The target is the bacterial transcriptional regulator MraZ.

Target sequence: MNGFLGRYEHQMDEKGRVSLPSAFRRAVKGDRFVLLQWEPPYLTLFTPEVWGEVQARLVDFRKSERGAWHHVREILSTAVEVGPDKQGRILVPSWLQESANLGGTVLLNGNIDRIEIWDPATYDTTVRKAAGADLAQVAHRIFG

Starting minibinder: SNLSPEERARLERELAELVAAMAEMAAEFRTKLGNKDEAPGYKELAVERKKLHARSKEIRRLLA

The two are predicted to dock like this:
Amino acid sequence: MNGFLGRYEHQMDEKGRVSLPSAFRRAVKGDRFVLLQWEPPYLTLFTPEVWGEVQARLVDFRKSERGAWHHVREILSTAVEVGPDKQGRILVPSWLQESANLGGTVLLNGNIDRIEIWDPATYDTTVRKAAGADLAQVAHRIFG
Amino acid sequence: SNLSPEERARLERELAELVAAMAEMAAEFRTKLGNKDEAPGYKELAVERKKLHARSKEIRRLLA
Repeated sequence: MNGFLGRYEHQMDEKGRVSLPSAFRRAVKGDRFVLLQWEPPYLTLFTPEVWGEVQARLVDFRKSERGAWHHVREILSTAVEVGPDKQGRILVPSWLQESANLGGTVLLNGNIDRIEIWDPATYDTTVRKAAGADLAQVAHRIFG
Repeated sequence: SNLSPEERARLERELAELVAAMAEMAAEFRTKLGNKDEAPGYKELAVERKKLHARSKEIRRLLA
């Protein structure tokens, strides 16, 4: 897999439809994703292949961490399968729009093996500002 | 837009406050009953969220 790369701002309509960037559609083999709120404050789109790997890890986690499974149960209750329509748009259900504060302009961020969907203001205040402060240090830990 | 450093700082602070308020509202949406369209205060919360979104979009435009 060549990975999802790049950051795109698209409009979400009043029903929750938002176009996937063409670069992201070309990076997948299929046309189906799993959409959920894996980690607030953003939404995650998993390919079927990565979702299969995540499910295997979740089953292992349930065996070893039974007391924490309620947290995973809540995450899984938000999950839906989505795929682009003829116009290349996916539907974001209203619950997921609300839990990620989505409305109007949304930011789709390629995060290598998954796609993230953010409120742009939240991305600016969380990711963009923090990243500038520590970039050289993090790059050193990755590349040496 | 051509902002002074003081104007930029004020807008950035306001944007951070809006994001924090929206995060609190997201937590409230998660606690609403299963039929959130009928939950008390849901419609008022949704209206307020739209106002915060509109202001945040305006601030992002000014800071661009």

Every structure and every effect on binding described here is a computer prediction, not a measurement.

## Mutant 1: D37E

D37E, in the loop between the binder's two helices, comes out about level with the starting design in the prediction. Neither aspartate nor glutamate keeps a steady contact with the target, so the extra methylene group seems to find nothing to reach. The starting design remains the incumbent.

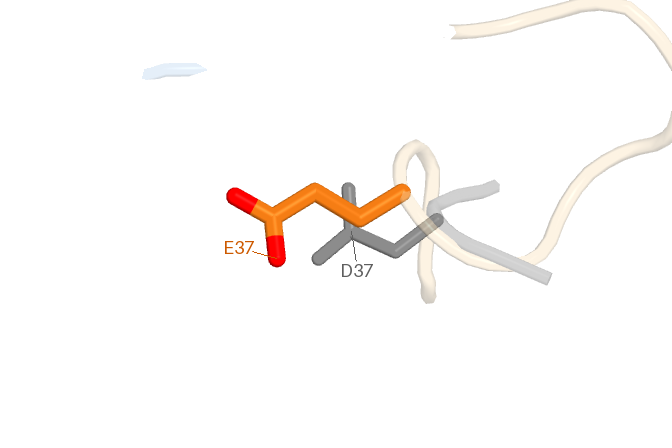
Binder mutation D37E, with the old side chain gray and the new one orange; target residues are blue in close-ups, but none is near enough to draw here. Only one of the repeated predictions is pictured each time, with dashes for its possible hydrogen bonds; the discussion ignores those that don't recur across predictions.

## Mutant 2: L15Y, Y42N, R49L

With L15Y in helix 1 and Y42N and R49L in helix 2, the mutant is predicted to bind more weakly. In the incumbent, L15 rests against target A121 and T125, Y42 hydrogen-bonds to target E98, and R49 lies against E98 while bonding to the backbone of target L102. The mutant cannot be placed reliably. Crowding at position 15 or lost polar contacts could be responsible, and the three effects cannot be separated.

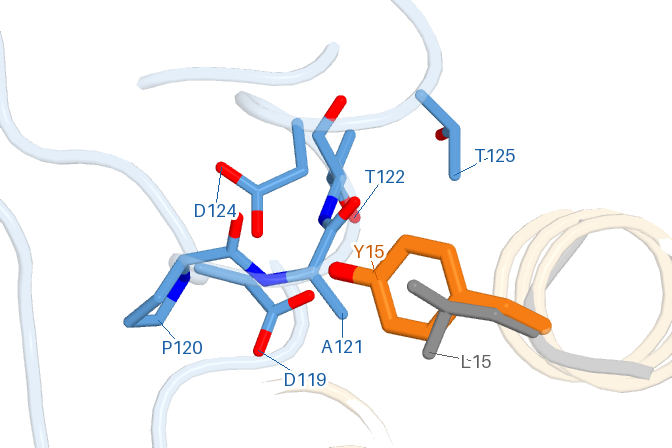
L15Y overlaid on the incumbent's pose, near target A121, T122 and T125.

## Mutant 3: N35G, D37E, K50R

The loop mutations N35G and D37E, together with K50R in helix 2, give a design that is superior by the score. None of the old residues holds a steady contact. Now G35 grazes target W95, and E37 touches and hydrogen-bonds to target S94, despite the like charge of target E98 nearby. R50 has no steady partner.

Elsewhere, binder R30 gains contact with target P40, and binder H53 with target G103, while some packing against target N101 and the bond from binder R49 to target L102 are lost. D37E alone changed little, so the flexible glycine may help the loop bring E37 into reach, though this is not isolated. All three mutations are carried forward.

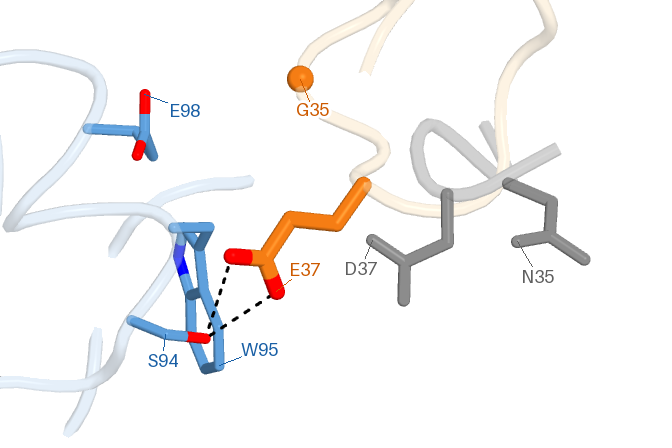
D37E and N35G near target S94, W95 and E98, with the old binder overlaid on the new pose.

## Mutant 4: A26M, G34R

Combining A26M in helix 1 with G34R in the loop yields a mutant predicted to bind more tightly. Where A26 touched only target S99, the long, flexible methionine spreads across S99, A100 and N101. G34 had no lasting contact, whereas R34 lies against target E74, S77, T78 and W95 and hydrogen-bonds to S77 and the E74 backbone.

The binder also shifts. Its F29 reaches target S99 and its Y42 bonds to target S94 and the W95 backbone, while its L15 and V19 lose contacts among target A121, T122 and T125. Both larger side chains plausibly help by covering more surface, and both enter the incumbent.

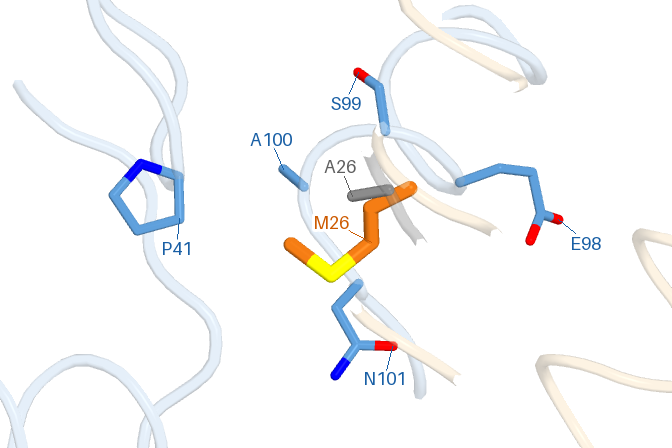
A26M beside target P41, S99, A100 and N101.

## Mutant 5: R60D

R60D, near the end of helix 2, comes out far behind in the prediction. The incumbent's R60 only leans on target A121, too modest a contact to explain why the mutant has no dependable pose. Charge may matter: in the starting design this arginine paired with target E9 and D124, and an aspartate could be repelled by that acidic neighbourhood.

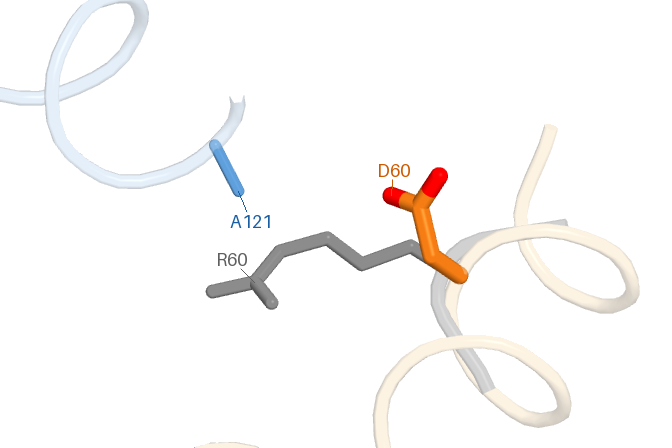
R60D overlaid on the incumbent's pose, next to target A121.

## Mutant 6: R50E

The helix 2 charge reversal R50E is far inferior by the score. Although R50 had no steady partner when introduced, it forms a salt bridge with target E98 in the present incumbent. Glutamate would turn that attraction into repulsion, a likely reason why no convincing complex emerges.

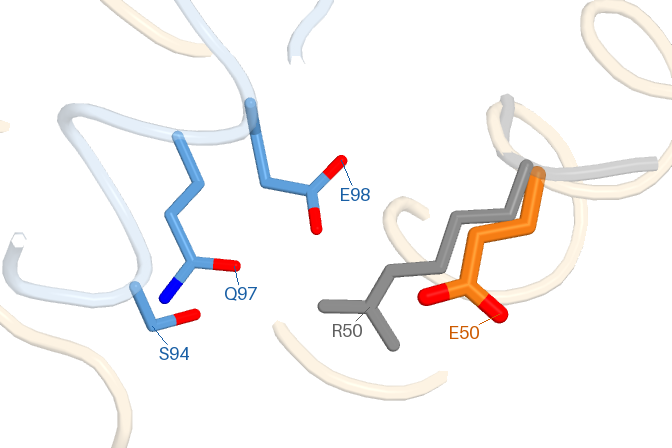
R50E on the incumbent's pose, with target S94, Q97 and E98.

## Mutant 7: R34E, R49P

A mutant carrying R34E in the loop and R49P in helix 2 is predicted to bind much more weakly. In the incumbent, R34 sits against the target patch around E74. R49 forms a salt bridge with target E98 and hydrogen-bonds to target N101 and the L102 backbone. The mutant's placement is uncertain. Glutamate would bring a negative charge toward E74, and proline would remove the arginine's bonds and could distort the helix, so either may be at fault.

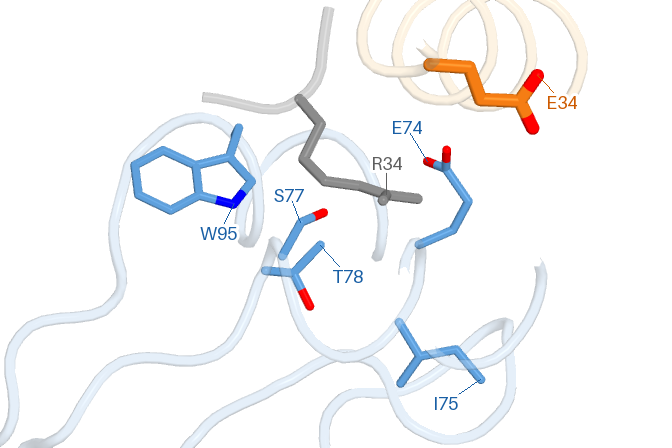
R34E superimposed on the incumbent's pose, near target E74, S77, T78 and W95.

## Mutant 8: R30Y, R49L, R50Y

R30Y in helix 1, with R49L and R50Y in helix 2, falls far behind in the prediction. The incumbent's R30 contacts target Q37 and P40, and its R49 and R50 both pair with target E98. No trustworthy pose is found for the mutant. Leucine and tyrosine cannot replace those salt bridges, which offers one explanation, although R30Y may contribute too.

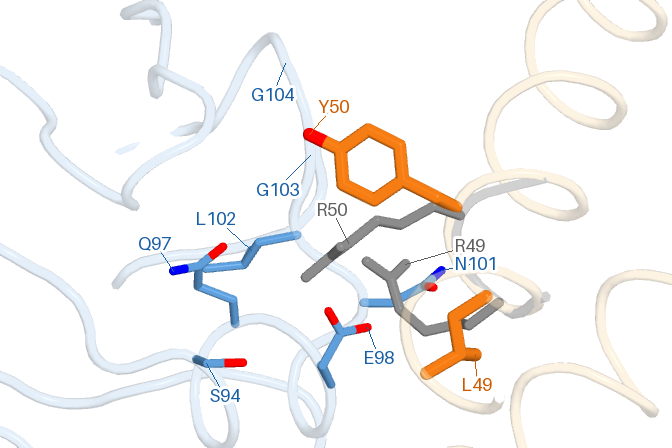
R49L and R50Y on the incumbent's pose, facing target Q97, E98, N101 and L102.

## Mutant 9: K57Y

K57Y, in helix 2, comes out ahead in the prediction. The lysine only brushed target T105. Tyrosine lies against target D119 and A121 and hydrogen-bonds to D119 and the A121 backbone, and binder M26 additionally reaches target P41. The gain belongs to this one mutation, probably because the ring supplies a packing surface while the hydroxyl can both donate and accept hydrogen bonds. Y57 joins the incumbent.

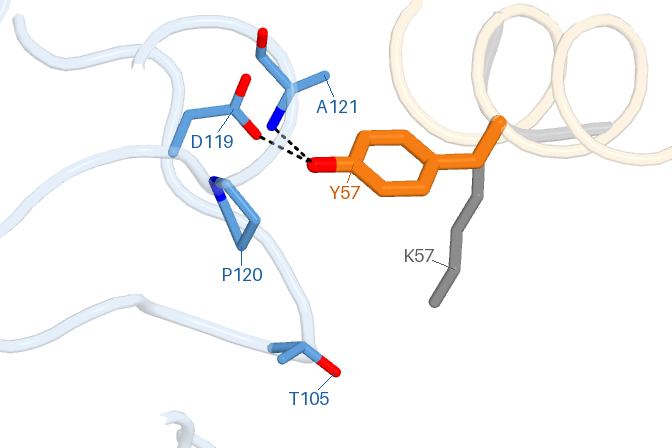
K57Y with target T105, D119, P120 and A121.

## Mutant 10: R34V, H53A

Pairing R34V in the loop with H53A in helix 2 makes a design far inferior by the score. The incumbent's R34 now has a salt bridge to target E74 as well as its hydrogen bonds, and its H53 links the backbone of target N101 to target D119. Neither valine nor alanine offers such side-chain bonds, and the mutant lacks a reliable pose. This pair does not show which loss matters more.

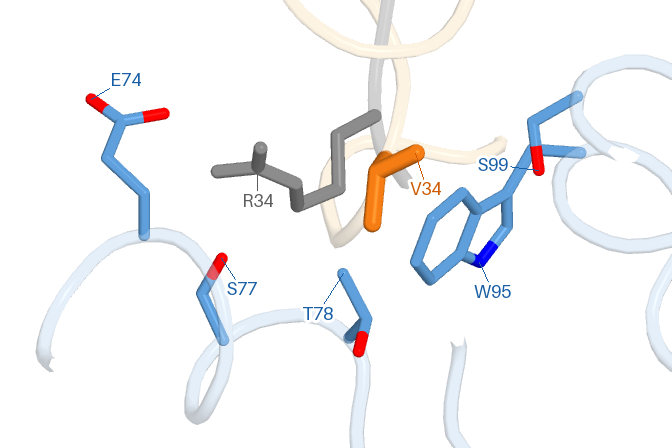
R34V overlaid on the incumbent's pose, beside target E74, S77, T78 and W95.

## Mutant 11: R34G, G35N, Y57D

With R34G and G35N in the loop and Y57D in helix 2, the binder is predicted to bind more weakly. G34 and N35 hold no steady contacts, so the loop's grip around target E74 disappears. D57 gives up target D119 and A121 and merely skims target G103, G104 and T105, perhaps repelled by D119.

Binder Y42 also stops packing against target W95. New contacts, including a salt bridge from binder R60 to target E9, apparently do not compensate. Still, a complex is modelled without R34, so that arginine is not indispensable for docking.

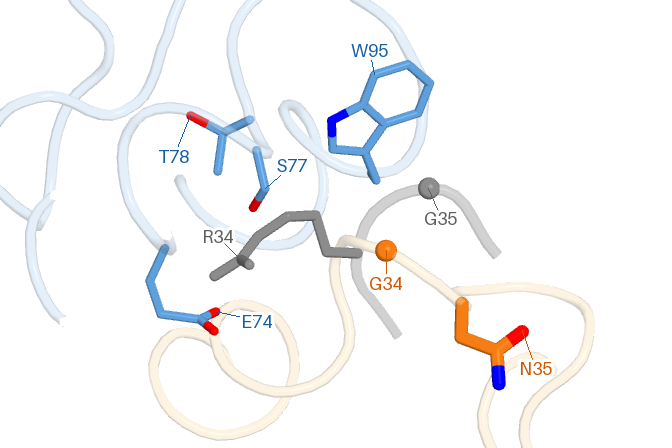
R34G and G35N near target E74, S77, T78 and W95.

## Mutant 12: Y42F, Y57D

The helix 2 pair Y42F and Y57D is inferior by the score. F42 rests against target W95 and E98, but without a hydroxyl it loses the bonds to target S94 and the W95 backbone. D57 again trades the tyrosine's contacts for a glancing touch on target G103 to T105. Binder R34 loses some packing, while binder H53 and R60 gain contacts. Y57D is a suspect common to this mutant and the previous one, though neither tests it alone.

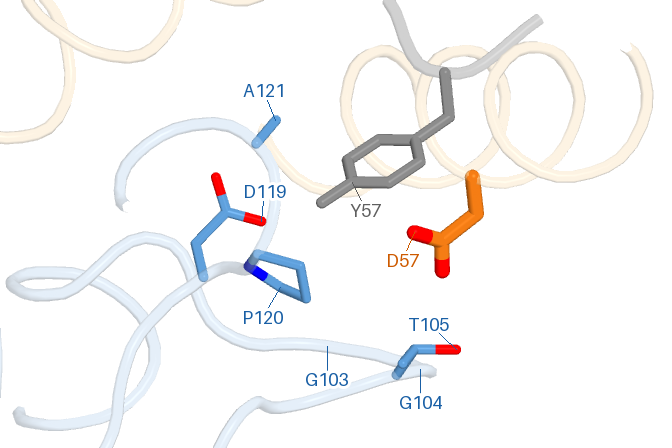
Y57D with target G103, G104, T105, D119 and A121.

## Mutant 13: Y42F, H53K, S56A

Y42F, H53K and S56A, all in helix 2, put the mutant far behind in the prediction. No pose can be assigned with confidence. In the incumbent, S56 has no steady contact, so suspicion falls mainly on the hydrogen bonds of Y42 and H53. Lysine could in principle pair with target D119, but may not reproduce the way the compact histidine ring also bonds to target N101.

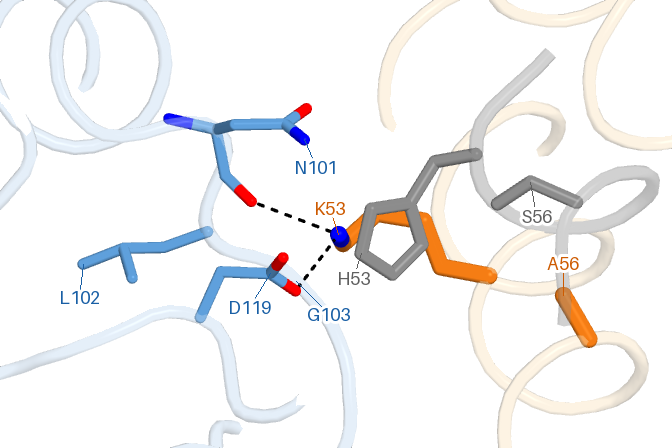
H53K and S56A near target N101, L102, G103 and D119.

## Mutant 14: F29H

The helix 1 mutant F29H is predicted to bind far more weakly. F29 lies against target E98 and S99, and with histidine there the binder has no well-defined placement. The smaller, more polar ring probably packs less well and costs more to remove from water. Even beside polar target residues, a nonpolar face seems preferable here.

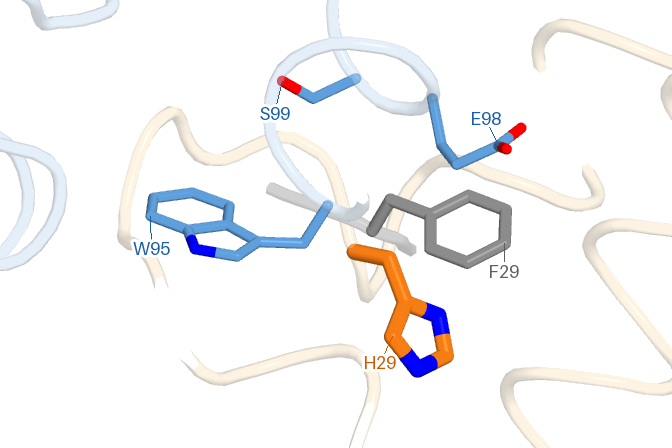
F29H on the incumbent's pose, beside target W95, E98 and S99.

## Mutant 15: H53S

On its own, H53S in helix 2 is far inferior by the score. Histidine hydrogen-bonds to both target D119 and the backbone of target N101, whereas the short serine scarcely reaches N101. Binder Y57 also loses its bonds to target D119 and A121 and its packing on A121. H53 therefore appears to support its neighbour one helical turn away, which fits the large losses in the mutants containing H53A and H53K.

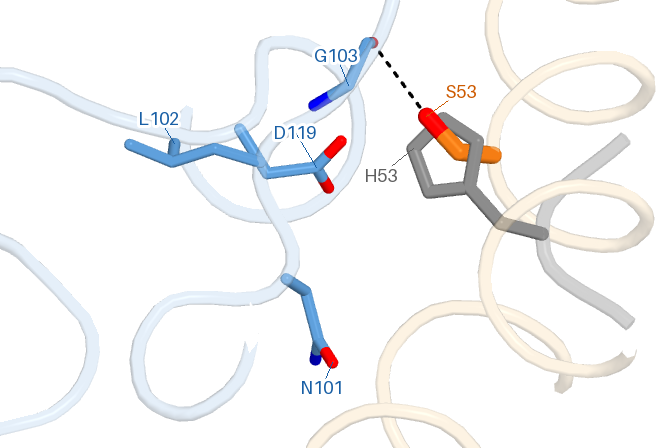
H53S with target N101, L102, G103 and D119.

## Mutant 16: F29N, R49Y

F29N in helix 1 plus R49Y in helix 2 comes out a long way behind in the prediction. The mutant has no credible pose. Asparagine removes the ring that covered target E98 and S99, and tyrosine cannot supply the arginine's charge to E98. Given the F29H result, a polar residue at position 29 might be enough to cause this, but the shares are unknown.

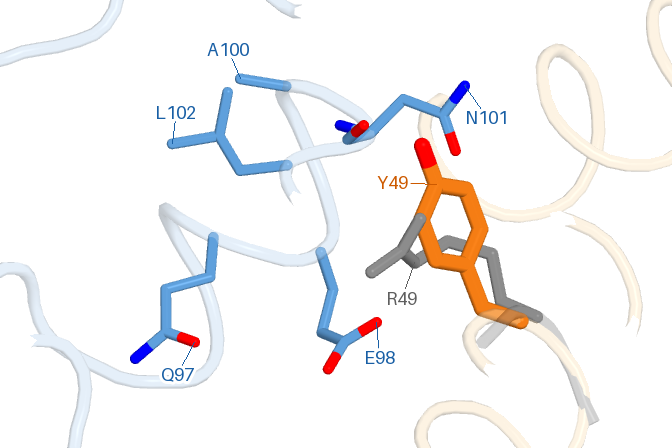
R49Y superimposed on the incumbent's pose, near target E98, N101 and L102.

## Mutant 17: M26Y, R30S

With M26Y and R30S, both in helix 1, the design is predicted to bind much more weakly. The incumbent's M26 fits along target P41, S99, A100 and N101, and its R30 hydrogen-bonds to target Q37 and touches P40. Where the mutant sits is unclear. A rigid tyrosine may not fit the space that methionine bends into, and serine is probably too short to reach Q37.

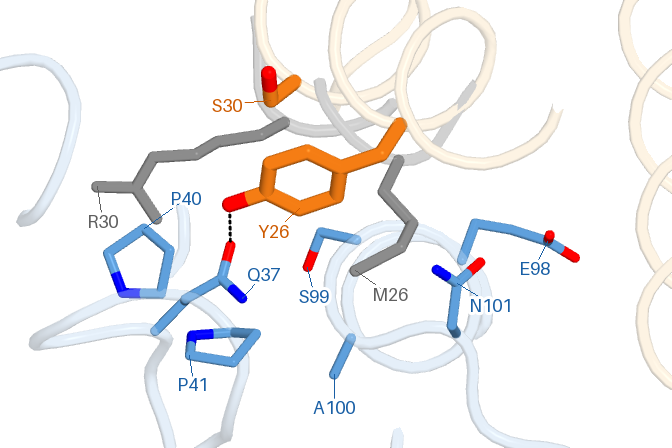
M26Y and R30S with target Q37, P40, P41, S99 and N101.

## Mutant 18: R49H

R49H, in helix 2, is far inferior by the score. R49 engages target E98, N101 and the L102 backbone at once, and the histidine mutant cannot be docked reliably. Shorter and mostly uncharged, histidine likely lacks both the reach and the charge for that network. This agrees with the losses in mutants that had leucine, proline or tyrosine here alongside other mutations.

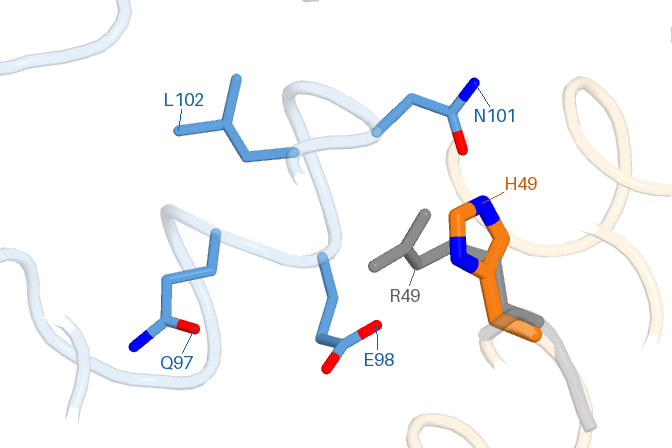
R49H on the incumbent's pose, with target Q97, E98, N101 and L102.

## The resulting design

The best design is mutant 9, which carries A26M, G34R, N35G, D37E, K50R and K57Y. It comes out far ahead of the starting design in the prediction, and its interface is modelled with confidence.

Final sequence: SNLSPEERARLERELAELVAAMAEMMAEFRTKLRGKEEAPGYKELAVERRKLHARSYEIRRLLA

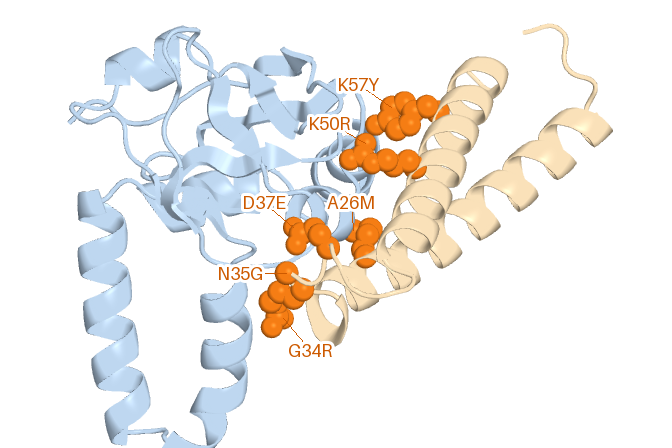
The whole final complex, with the target pale blue, the binder pale orange and the side chains that differ from the start as orange spheres.

## What the predictions favor

Against MraZ, the predictions favor a binder that covers target S94 to L102 and extends to target D119 and A121. Single mutations give the clearest evidence. On helix 2, they favor arginines at 49 and 50 to pair with target E98, histidine at 53 to bridge target N101 and D119, and tyrosine at 57 to pack and hydrogen-bond at D119 and A121. On helix 1, they favor a nonpolar ring at 29.

Support for the other contacts comes only from combined mutations. These point to a flexible methionine at binder position 26, an arginine at 30 reaching target Q37, an arginine at 34 for target E74 and S77, and a tyrosine at 42 bonding to target S94 and W95.

The predictions argue against acidic residues at binder positions 50 and 60, and probably at 34 and 57, all of which lie near target carboxylates, although E37 is tolerated in the loop. They also disfavor a polar side chain at 29, a short one at 53, and every replacement tried for the arginine at 49.